# Side-chain swaps in a nanobody against a bacterial isochorismatase-like protein

The target, a bacterial isochorismatase-like domain-containing protein: MKKALIVIDVQNDYFEGGKYPLHKPQEALHQINRLEAYFKKIQQPIIYVQHINLMKGASFFEVNTSGVELHHDLNIGSKAIIIEKQYPNSFFKTNLLEILKNHAIEALVITGMMTHMCIDSTTRAAKEHGFNNLLIHDATATRDLVSADGKKVLATDVQTAYLWALMNFSQILSTNEFLENE

The starting binder, a nanobody: DVQLVESGGGLVQAGGSLRLSCAASGFTFSSYDMYWGRQAPGKGREWVSGISYTGYTKAYASSVKGRFTISRDNAKNTLYLQMNNLKPEDTALYYCVKSNYPKQGIYRNVDELGYWGQGTQVTVSS

Predicted starting complex, target first:
Amino acid sequence: MKKALIVIDVQNDYFEGGKYPLHKPQEALHQINRLEAYFKKIQQPIIYVQHINLMKGASFFEVNTSGVELHHDLNIGSKAIIIEKQYPNSFFKTNLLEILKNHAIEALVITGMMTHMCIDSTTRAAKEHGFNNLLIHDATATRDLVSADGKKVLATDVQTAYLWALMNFSQILSTNEFLENE
Amino acid sequence: DVQLVESGGGLVQAGGSLRLSCAASGFTFSSYDMYWGRQAPGKGREWVSGISYTGYTKAYASSVKGRFTISRDNAKNTLYLQMNNLKPEDTALYYCVKSNYPKQGIYRNVDELGYWGQGTQVTVSS
């Protein structure tokens, strides 16, 4: 089964010093670096998705800022393809579907940020397009959320809830489980 | 006919700056991802920088990041490369490159980029 690694929104604003830091984003990045090395070794596609907020003064990922750039510790190689998006669903108003079809991709190895937003919407859309999804849960990250009445939902609880729901749309694996089965 | 005409090259001392331009014609410029590539004497072609068809996404080779800035003006069908803090190892023939297909994303493999212009020479003296 021909696979592509999809690295979603791993951008500077989600990390320490950025405008929208996540819970332990560096741990997810470490796992992504391991997957990058594997996909480079097997010479299979790695697609980086960069979210761009076009609104001047956007709270994060504002166009033409250092915060919007793909994280500097990504190991972006010569087989990489970089696409941009403006919506959570990586397929919406992008060429992602065409790129995947042109490379005869059957399975998506899904990583990146945020678990409850762009990962969620992209995983569901990929299932609808007929792809076999492999969501690498320790290569994803999210953050604490706050309800309208001030109730805090911890990032670890957000992660657990969304991964539970996404089992209906994807296999869910750790990085170690994925690499061991390869 | 697709035409890519590079200009702005020349001789400059190390630490100096140059701005390259590429005048594009014969295709809908605003629909295509664009690149700068280069070829140093006796070396193969090297990927330098890429920019999405919108101009919102930009990528750089590690050797030039922080020193070079790619940009485009879709109203003028022109691609630019601002090169600052130039080094002798930046000496090369610099090429404007048009992607093969519209809106295909930024590719980093020199063999997959597309149509290459004639090039403009940049020479950096020590």
């Amino acid at each position: 089964m021909k696979k592509a690694l999809i690295v979603i929104d791993v951008q500077n604003d989600y990390f320490e010093g950025g405008k929208y830091p996540l819970h332990k984003p560096q741990e997810a990045l470490h796992q992504i670096n391991r997957l990058e090395a594997y996909f480079k070794k097997i010479q299979q596609p790695i697609i980086y998705v960069q979210h761009i907020n076009l609104m001047k003064g956007a709270s994060f990922f504002e166009v033409n800022t250092s915060g919007v750039e793909l994280h500097h510790d990504l190991n972006i190689g010569s087989k990489a393809i970089i696409i941009e998006k403006q919506y959570p669903n990586s397929f919406f108003k992008t060429n992602l579907l065409e790129i995947l079809k042109n490379h005869a991709i059957e399975a998506l190895v899904i990583t990146g940020m945020m678990t409850h937003m762009c990962i969620d919407s992209t995983t569901r859309a990929a299932k609808e397009h007929g792809f076999n999804n492999l969501l690498i849960h320790d290569a994803t990250a999210t953050r604490d959320l706050v309800s309208a009445d001030g109730k805090k939902v911890l990032a670890t609880d957000v992660q657990t809830a969304y991964l539970w729901a996404l089992m209906n749309f994807s296999q869910i694996l750790s990085t170690n489980e994925f690499l061991e089965n390869e | 006919d697709v035409q890519l005409v590079e200009s702005g090259g020349g001789l400059v001392q190390a630490g100096g700056s140059l701005r390259l331009s590429c005048a594009a014609s014969g295709f809908t410029f605003s629909s295509y991802d664009m690149y700068w590539g280069r070829q140093a004497p006796g070396k193969g072609r090297e990927w330098v920088s890429g920019i999405s068809y919108t101009g919102y996404t930009k990528a750089y080779a590690s050797s030039v990041k922080g020193r070079f800035t790619i940009s485009r003006d879709n109203a003028k069908n022109t691609l630019y490369l601002q090169m600052n803090n130039l080094k002798p190892e930046d000496t090369a023939l610099y090429y404007c490159v048009k992607s093969n297909y519209p809106k295909q994303g930024i590719y980093r493999n020199v063999d997959e980029l597309g149509y290459w212009g004639q090039g403009t020479q940049v020479t950096v003296s020590s």

Residues are numbered sequentially along each chain, not by an antibody scheme. All structures and binding effects here are computed predictions, not experimental measurements.

The site centers on the target's A80–E84 strand and nearby loops. The binder's CDR2 loop surrounds target E84 and reaches I52, L54 and V63, while CDR3 runs alongside target I76–I82. Each mutant is made from, and compared with, the baseline: the best design so far.

## T57S and Q104D

Binder T57 lies against target E84 and hydrogen-bonds to it, while binder Q104 only grazes target I81, N95 and I99. With T57S and Q104D, the predicted hold tightens, and both swaps enter the baseline.

S57 hydrogen-bonds to target Q50 as well as E84, and D104 remains peripheral. Binder Y107 also gains contact with target H103, and binder R108 with target A80. Shedding a methyl group may free the hydroxyl at 57 to reach Q50, but neither swap is tested alone.

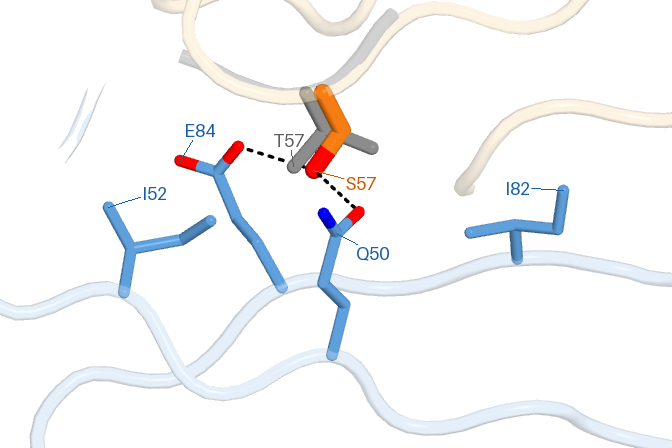
T57S near target Q50, I52, I82 and E84, with the old side chain gray, the new one orange and target residues blue. Only one of the repeated predictions is pictured each time, with dashes for its possible hydrogen bonds; the description keeps to bonds found in a majority of the models.

## Y56V and Y107N

Binder Y56 rests against target I52, L54, V63 and E84, and binder Y107 against target I81 and H103. Y56V with Y107N likely makes a far poorer binder than the baseline.

No reliable bound arrangement emerges. Losing both aromatic rings probably removes too much nonpolar contact.

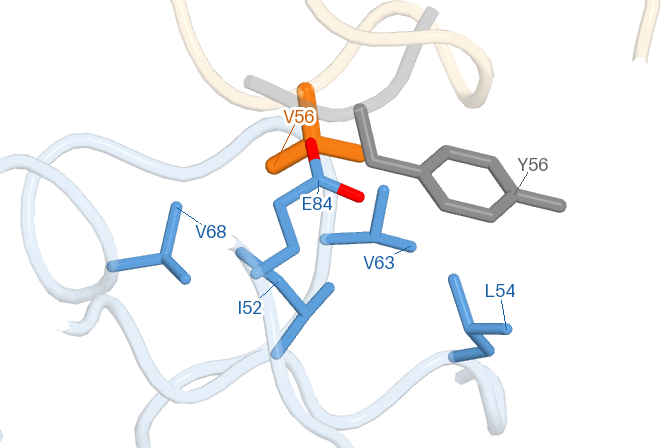
Y56V beside target I52, L54, V63 and E84.

## S57T and K103Y

Binder S57 hydrogen-bonds to target Q50 and E84, and binder K103 to target N95 through a backbone bond. In prediction, the S57T/K103Y mutant performs far worse than the baseline.

Its placement is uncertain. The starting design accommodates T57, so suspicion falls on the bulky tyrosine, though that swap is not isolated.

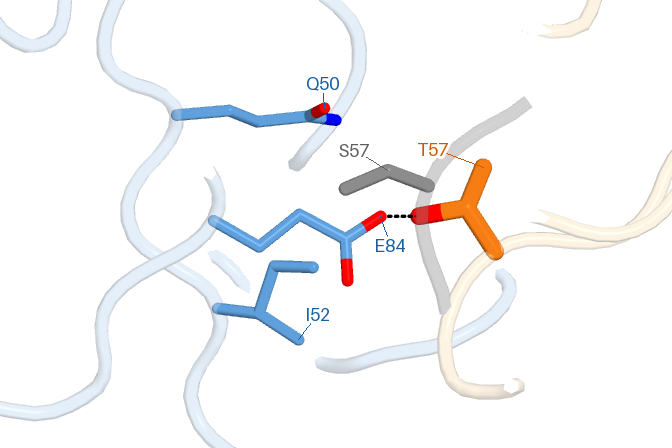
S57T beside target Q50, I52 and E84.

## S52G

Binder S52 hydrogen-bonds to target E84. With S52G, the modelled hold loosens sharply.

The binder has no dependable position on the target. Glycine offers the carboxylate no hydroxyl and may also make CDR2 more flexible.

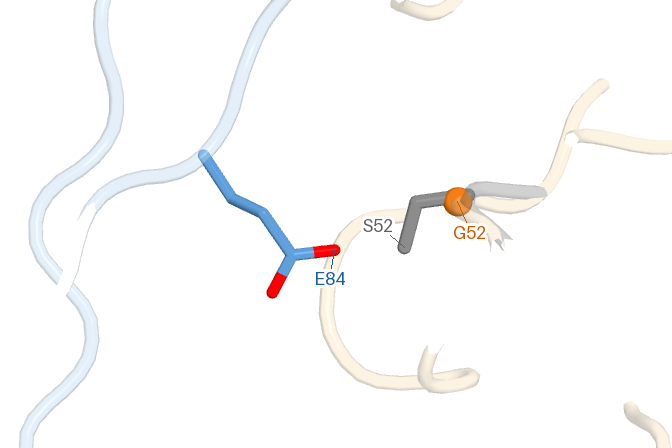
S52G beside target E84.

## S52M

The same binder serine, a hydrogen-bond partner of target E84, now becomes methionine. S52M likely makes a poorer binder than the baseline.

M52 lies against target I83 and E84, and binder S57 gains a backbone hydrogen bond to E84, but the bond from position 52 disappears. Both swaps here suggest that the hydroxyl matters and that nonpolar bulk only partly compensates.

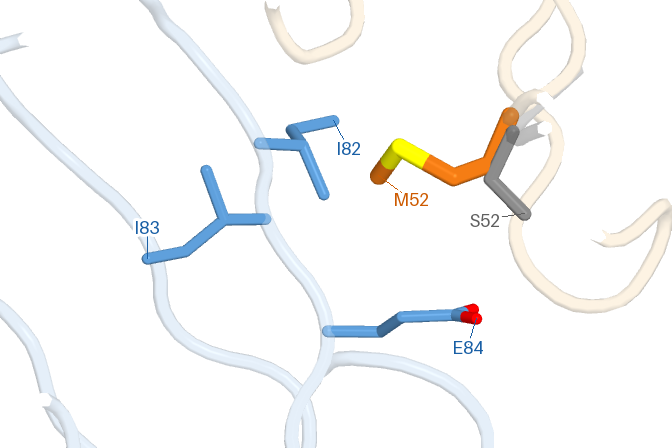
S52M beside target I82, I83 and E84.

## Y56N and E112I

Binder Y56 covers the target patch of I52, L54 and V63, whereas binder E112 has no lasting contact. The Y56N/E112I mutant is predicted to perform far worse than the baseline.

No trustworthy complex results. Small, polar asparagine seems ill suited to that hydrophobic patch, although E112I may contribute.

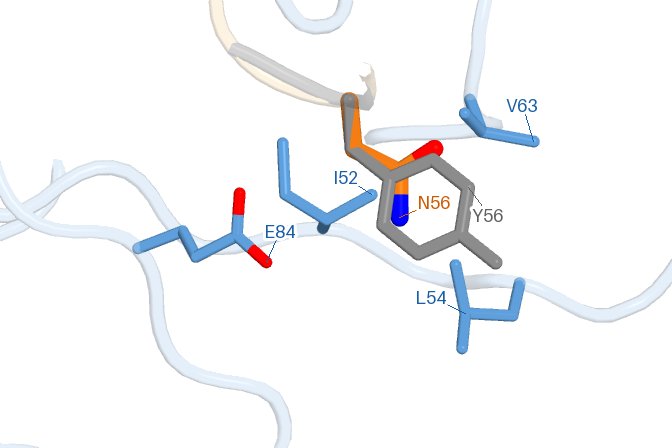
Y56N, laid onto the earlier design's pose, near target I52, L54, V63 and E84.

## Y56V and R108D

Binder Y56 meets that same patch, while binder R108 lies along target I76, S78 and A80, pairing backbones with A80. With Y56V and R108D, the predicted hold loosens greatly.

The binding geometry is unresolved. Both side chains shrink, and aspartate may bring negative charge to a largely nonpolar surface. Either swap could be responsible.

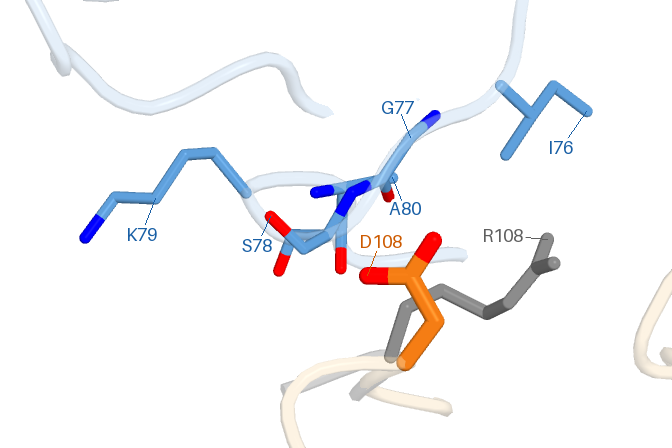
R108D, laid onto the earlier design's pose, near target I76, G77, S78, K79 and A80.

## I106V

Binder I106 pairs its backbone with that of target I82. I106V likely makes a far poorer binder than the baseline.

The model finds no convincing placement. Valine is only one carbon smaller and has the same backbone, so the contacts do not explain the loss.

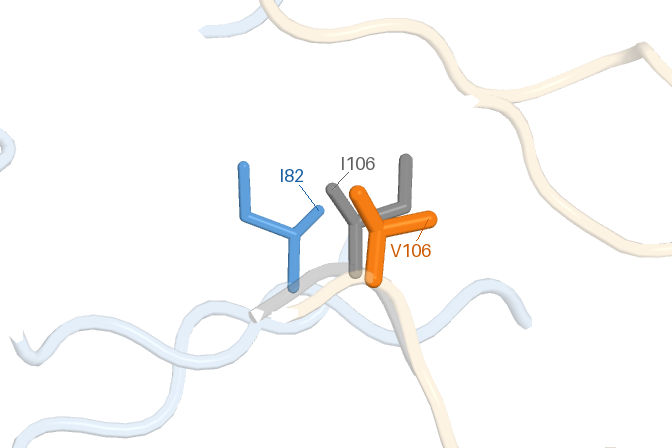
I106V beside target I82.

## R108H

Binder R108 touches target I76, S78 and A80 and shares a backbone hydrogen bond with A80. The R108H mutant is predicted to perform better than the baseline, and replaces it.

H108 keeps those contacts, reaches target I82, and adds a side-chain hydrogen bond to the A80 backbone. The compact ring probably fits between the isoleucines while presenting a nitrogen to the strand.

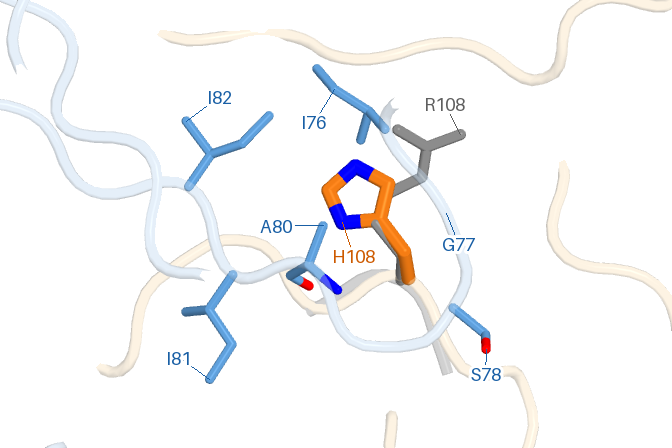
R108H among target I76, G77, S78, A80, I81 and I82.

## I106M and H108V

Binder I106 bonds to the backbone of target I82, and binder H108 engages target I76, S78, A80 and I82. With I106M and H108V, the computed hold loosens.

M106 keeps the backbone bond and adds packing against I82, but V108 meets only target G77. Binder S57 loses its bond to target E84, and binder Y107 its contact with target H103. The missing histidine interactions are a plausible cause, though the swaps cannot be separated.

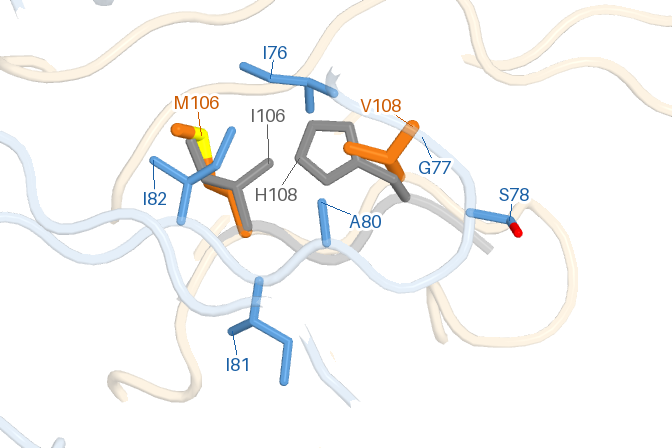
H108V and I106M near target I76, G77, S78, A80, I81 and I82.

## D33T and N109D

Binder D33, in CDR1, makes no persistent target contact, and binder N109 leans on target S78. D33T with N109D likely makes a better binder than the baseline, and both swaps carry forward.

T33 also lacks steady contact, while D109 pairs backbones with S78, as N109 does in the starting design. That bond needs no particular side chain, so an indirect effect of either swap on loop shape is possible.

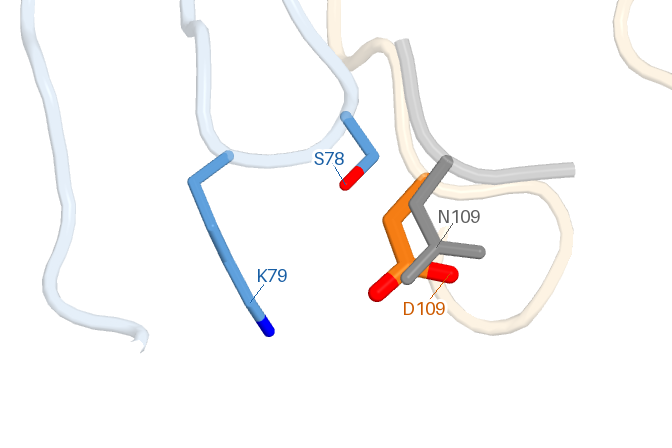
N109D beside target S78 and K79.

## Y56V

Binder Y56, which spans target I52, L54, V63 and E84, now changes alone. The Y56V mutant is expected to perform far worse than the baseline.

V56 retains I52 and V63 but loses L54 and E84. Binder S57 settles against target E84 and binder E112 hydrogen-bonds to target H103, without making up the loss. Valine is hydrophobic but apparently too short, and this swap could suffice to explain the earlier pairs containing it.

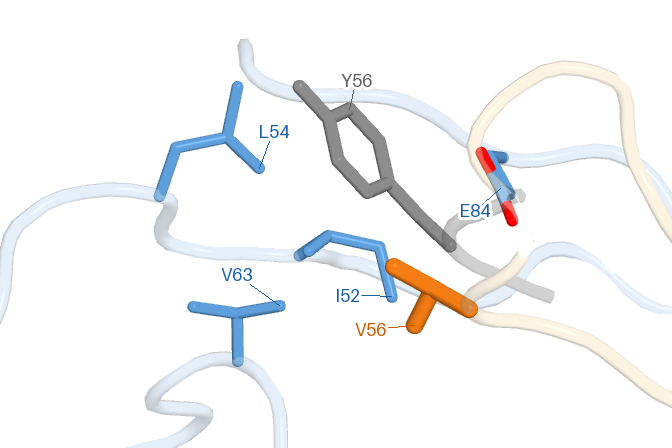
Y56V beside target I52, L54, V63 and E84.

## Y107S and H108R

Binder Y107 lies against target I81 and H103, and binder H108 bridges target I76 and I82 while bonding to A80. With Y107S and H108R, the predicted hold loosens markedly.

S107 merely brushes target A80. R108 keeps contact with S78 and backbone pairing with A80, but loses both isoleucines and the side-chain bond. Binder S57 also releases target E84. Both swaps probably cost something, since H108R undoes an isolated gain and serine cannot cover what tyrosine does.

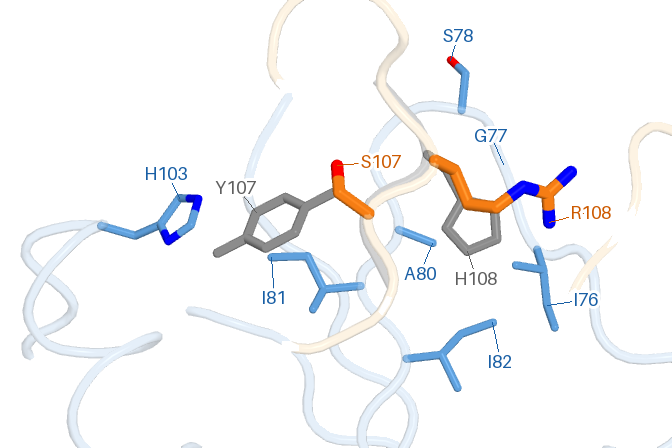
H108R and Y107S near target I76, S78, A80, I81, I82 and H103.

## T54N and Y107I

Binder T54 touches and hydrogen-bonds to target E84, while binder Y107 contacts target I81 and H103. T54N with Y107I likely makes a far poorer binder than the baseline.

Its position on the target is doubtful. Asparagine may miss the geometry E84 needs, or isoleucine may lack the ring's reach.

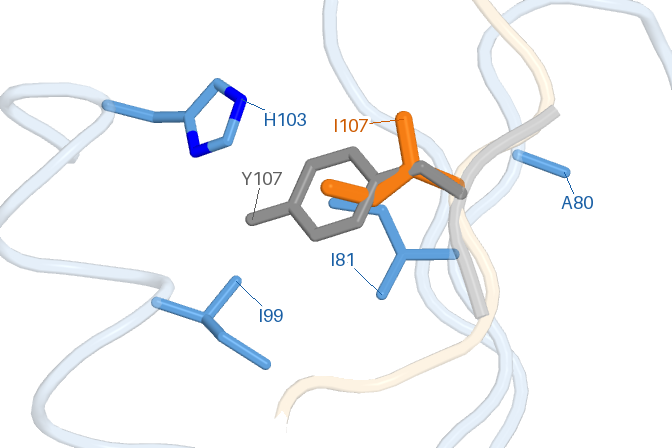
Y107I near target A80, I81, I99 and H103.

## I106N

Binder I106 makes its backbone hydrogen bond with target I82. The I106N mutant is predicted to perform far worse than the baseline.

N106 preserves that bond and even lies against I82, so the contacts leave the result unexplained. Since valine also fares badly, isoleucine's particular shape may support the loop.

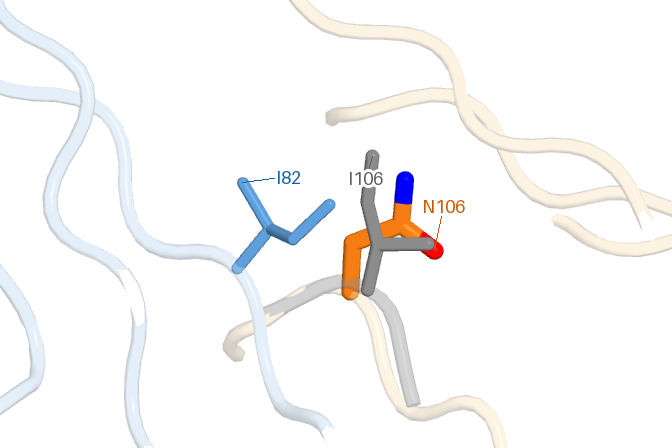
I106N beside target I82.

## A59G and Y101W

Binder A59 only skims target I82, and binder Y101 target N102. With A59G and Y101W, the modelled hold loosens.

Neither new residue keeps a steady contact, although binder E112 gains a hydrogen bond to target H103. Such marginal changes explain little, and altered loop conformation is one possibility.

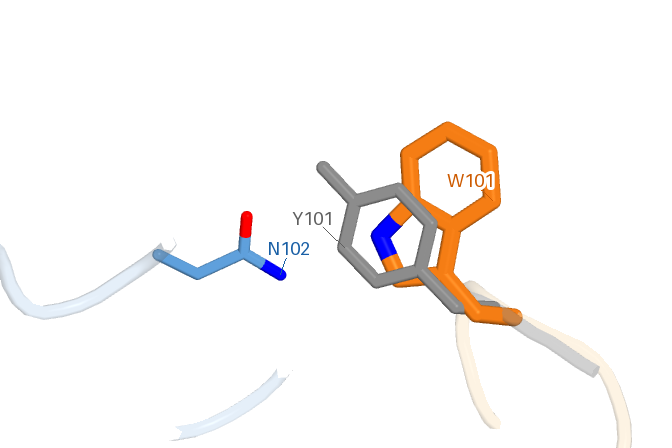
Y101W near target N102.

## The resulting design

The best design overall carries D33T, T57S, Q104D, R108H and N109D. It is predicted to bind far better than the start, with a confidently modelled interface.

Its sequence: DVQLVESGGGLVQAGGSLRLSCAASGFTFSSYTMYWGRQAPGKGREWVSGISYTGYSKAYASSVKGRFTISRDNAKNTLYLQMNNLKPEDTALYYCVKSNYPKDGIYHDVDELGYWGQGTQVTVSS

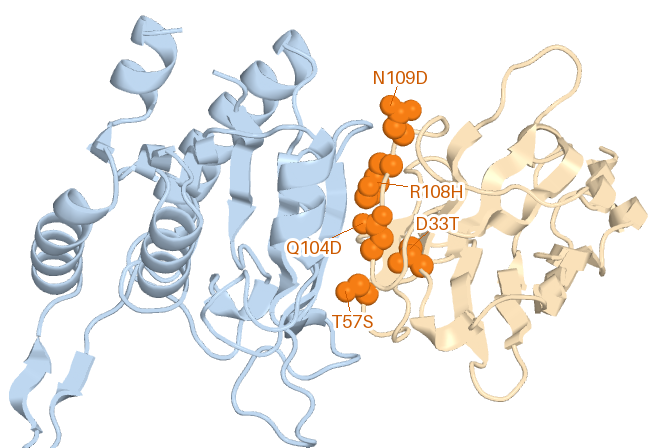
The final complex, with the target pale blue, the binder pale orange and side chains that differ from the start as orange spheres.

## What the target wants

In CDR2, the predictions favor small hydroxyl side chains at binder positions 52, 54 and 57 around target E84, with serine at 57 also reaching target Q50. Binder position 56 needs a broad side chain such as tyrosine to cover target I52, L54 and V63.

In CDR3, they favor backbone pairing with target I82, A80 and S78 through binder I106, H108 and D109. Histidine at 108 supplies both packing and side-chain hydrogen bonding, and binder Y107 covers target I81 and H103. The evidence for positions 54, 57, 107 and 109 comes only from paired swaps.

The predictions argue against removing the hydroxyl at binder position 52, shrinking the tyrosines at 56 and 107, or replacing I106, even with valine.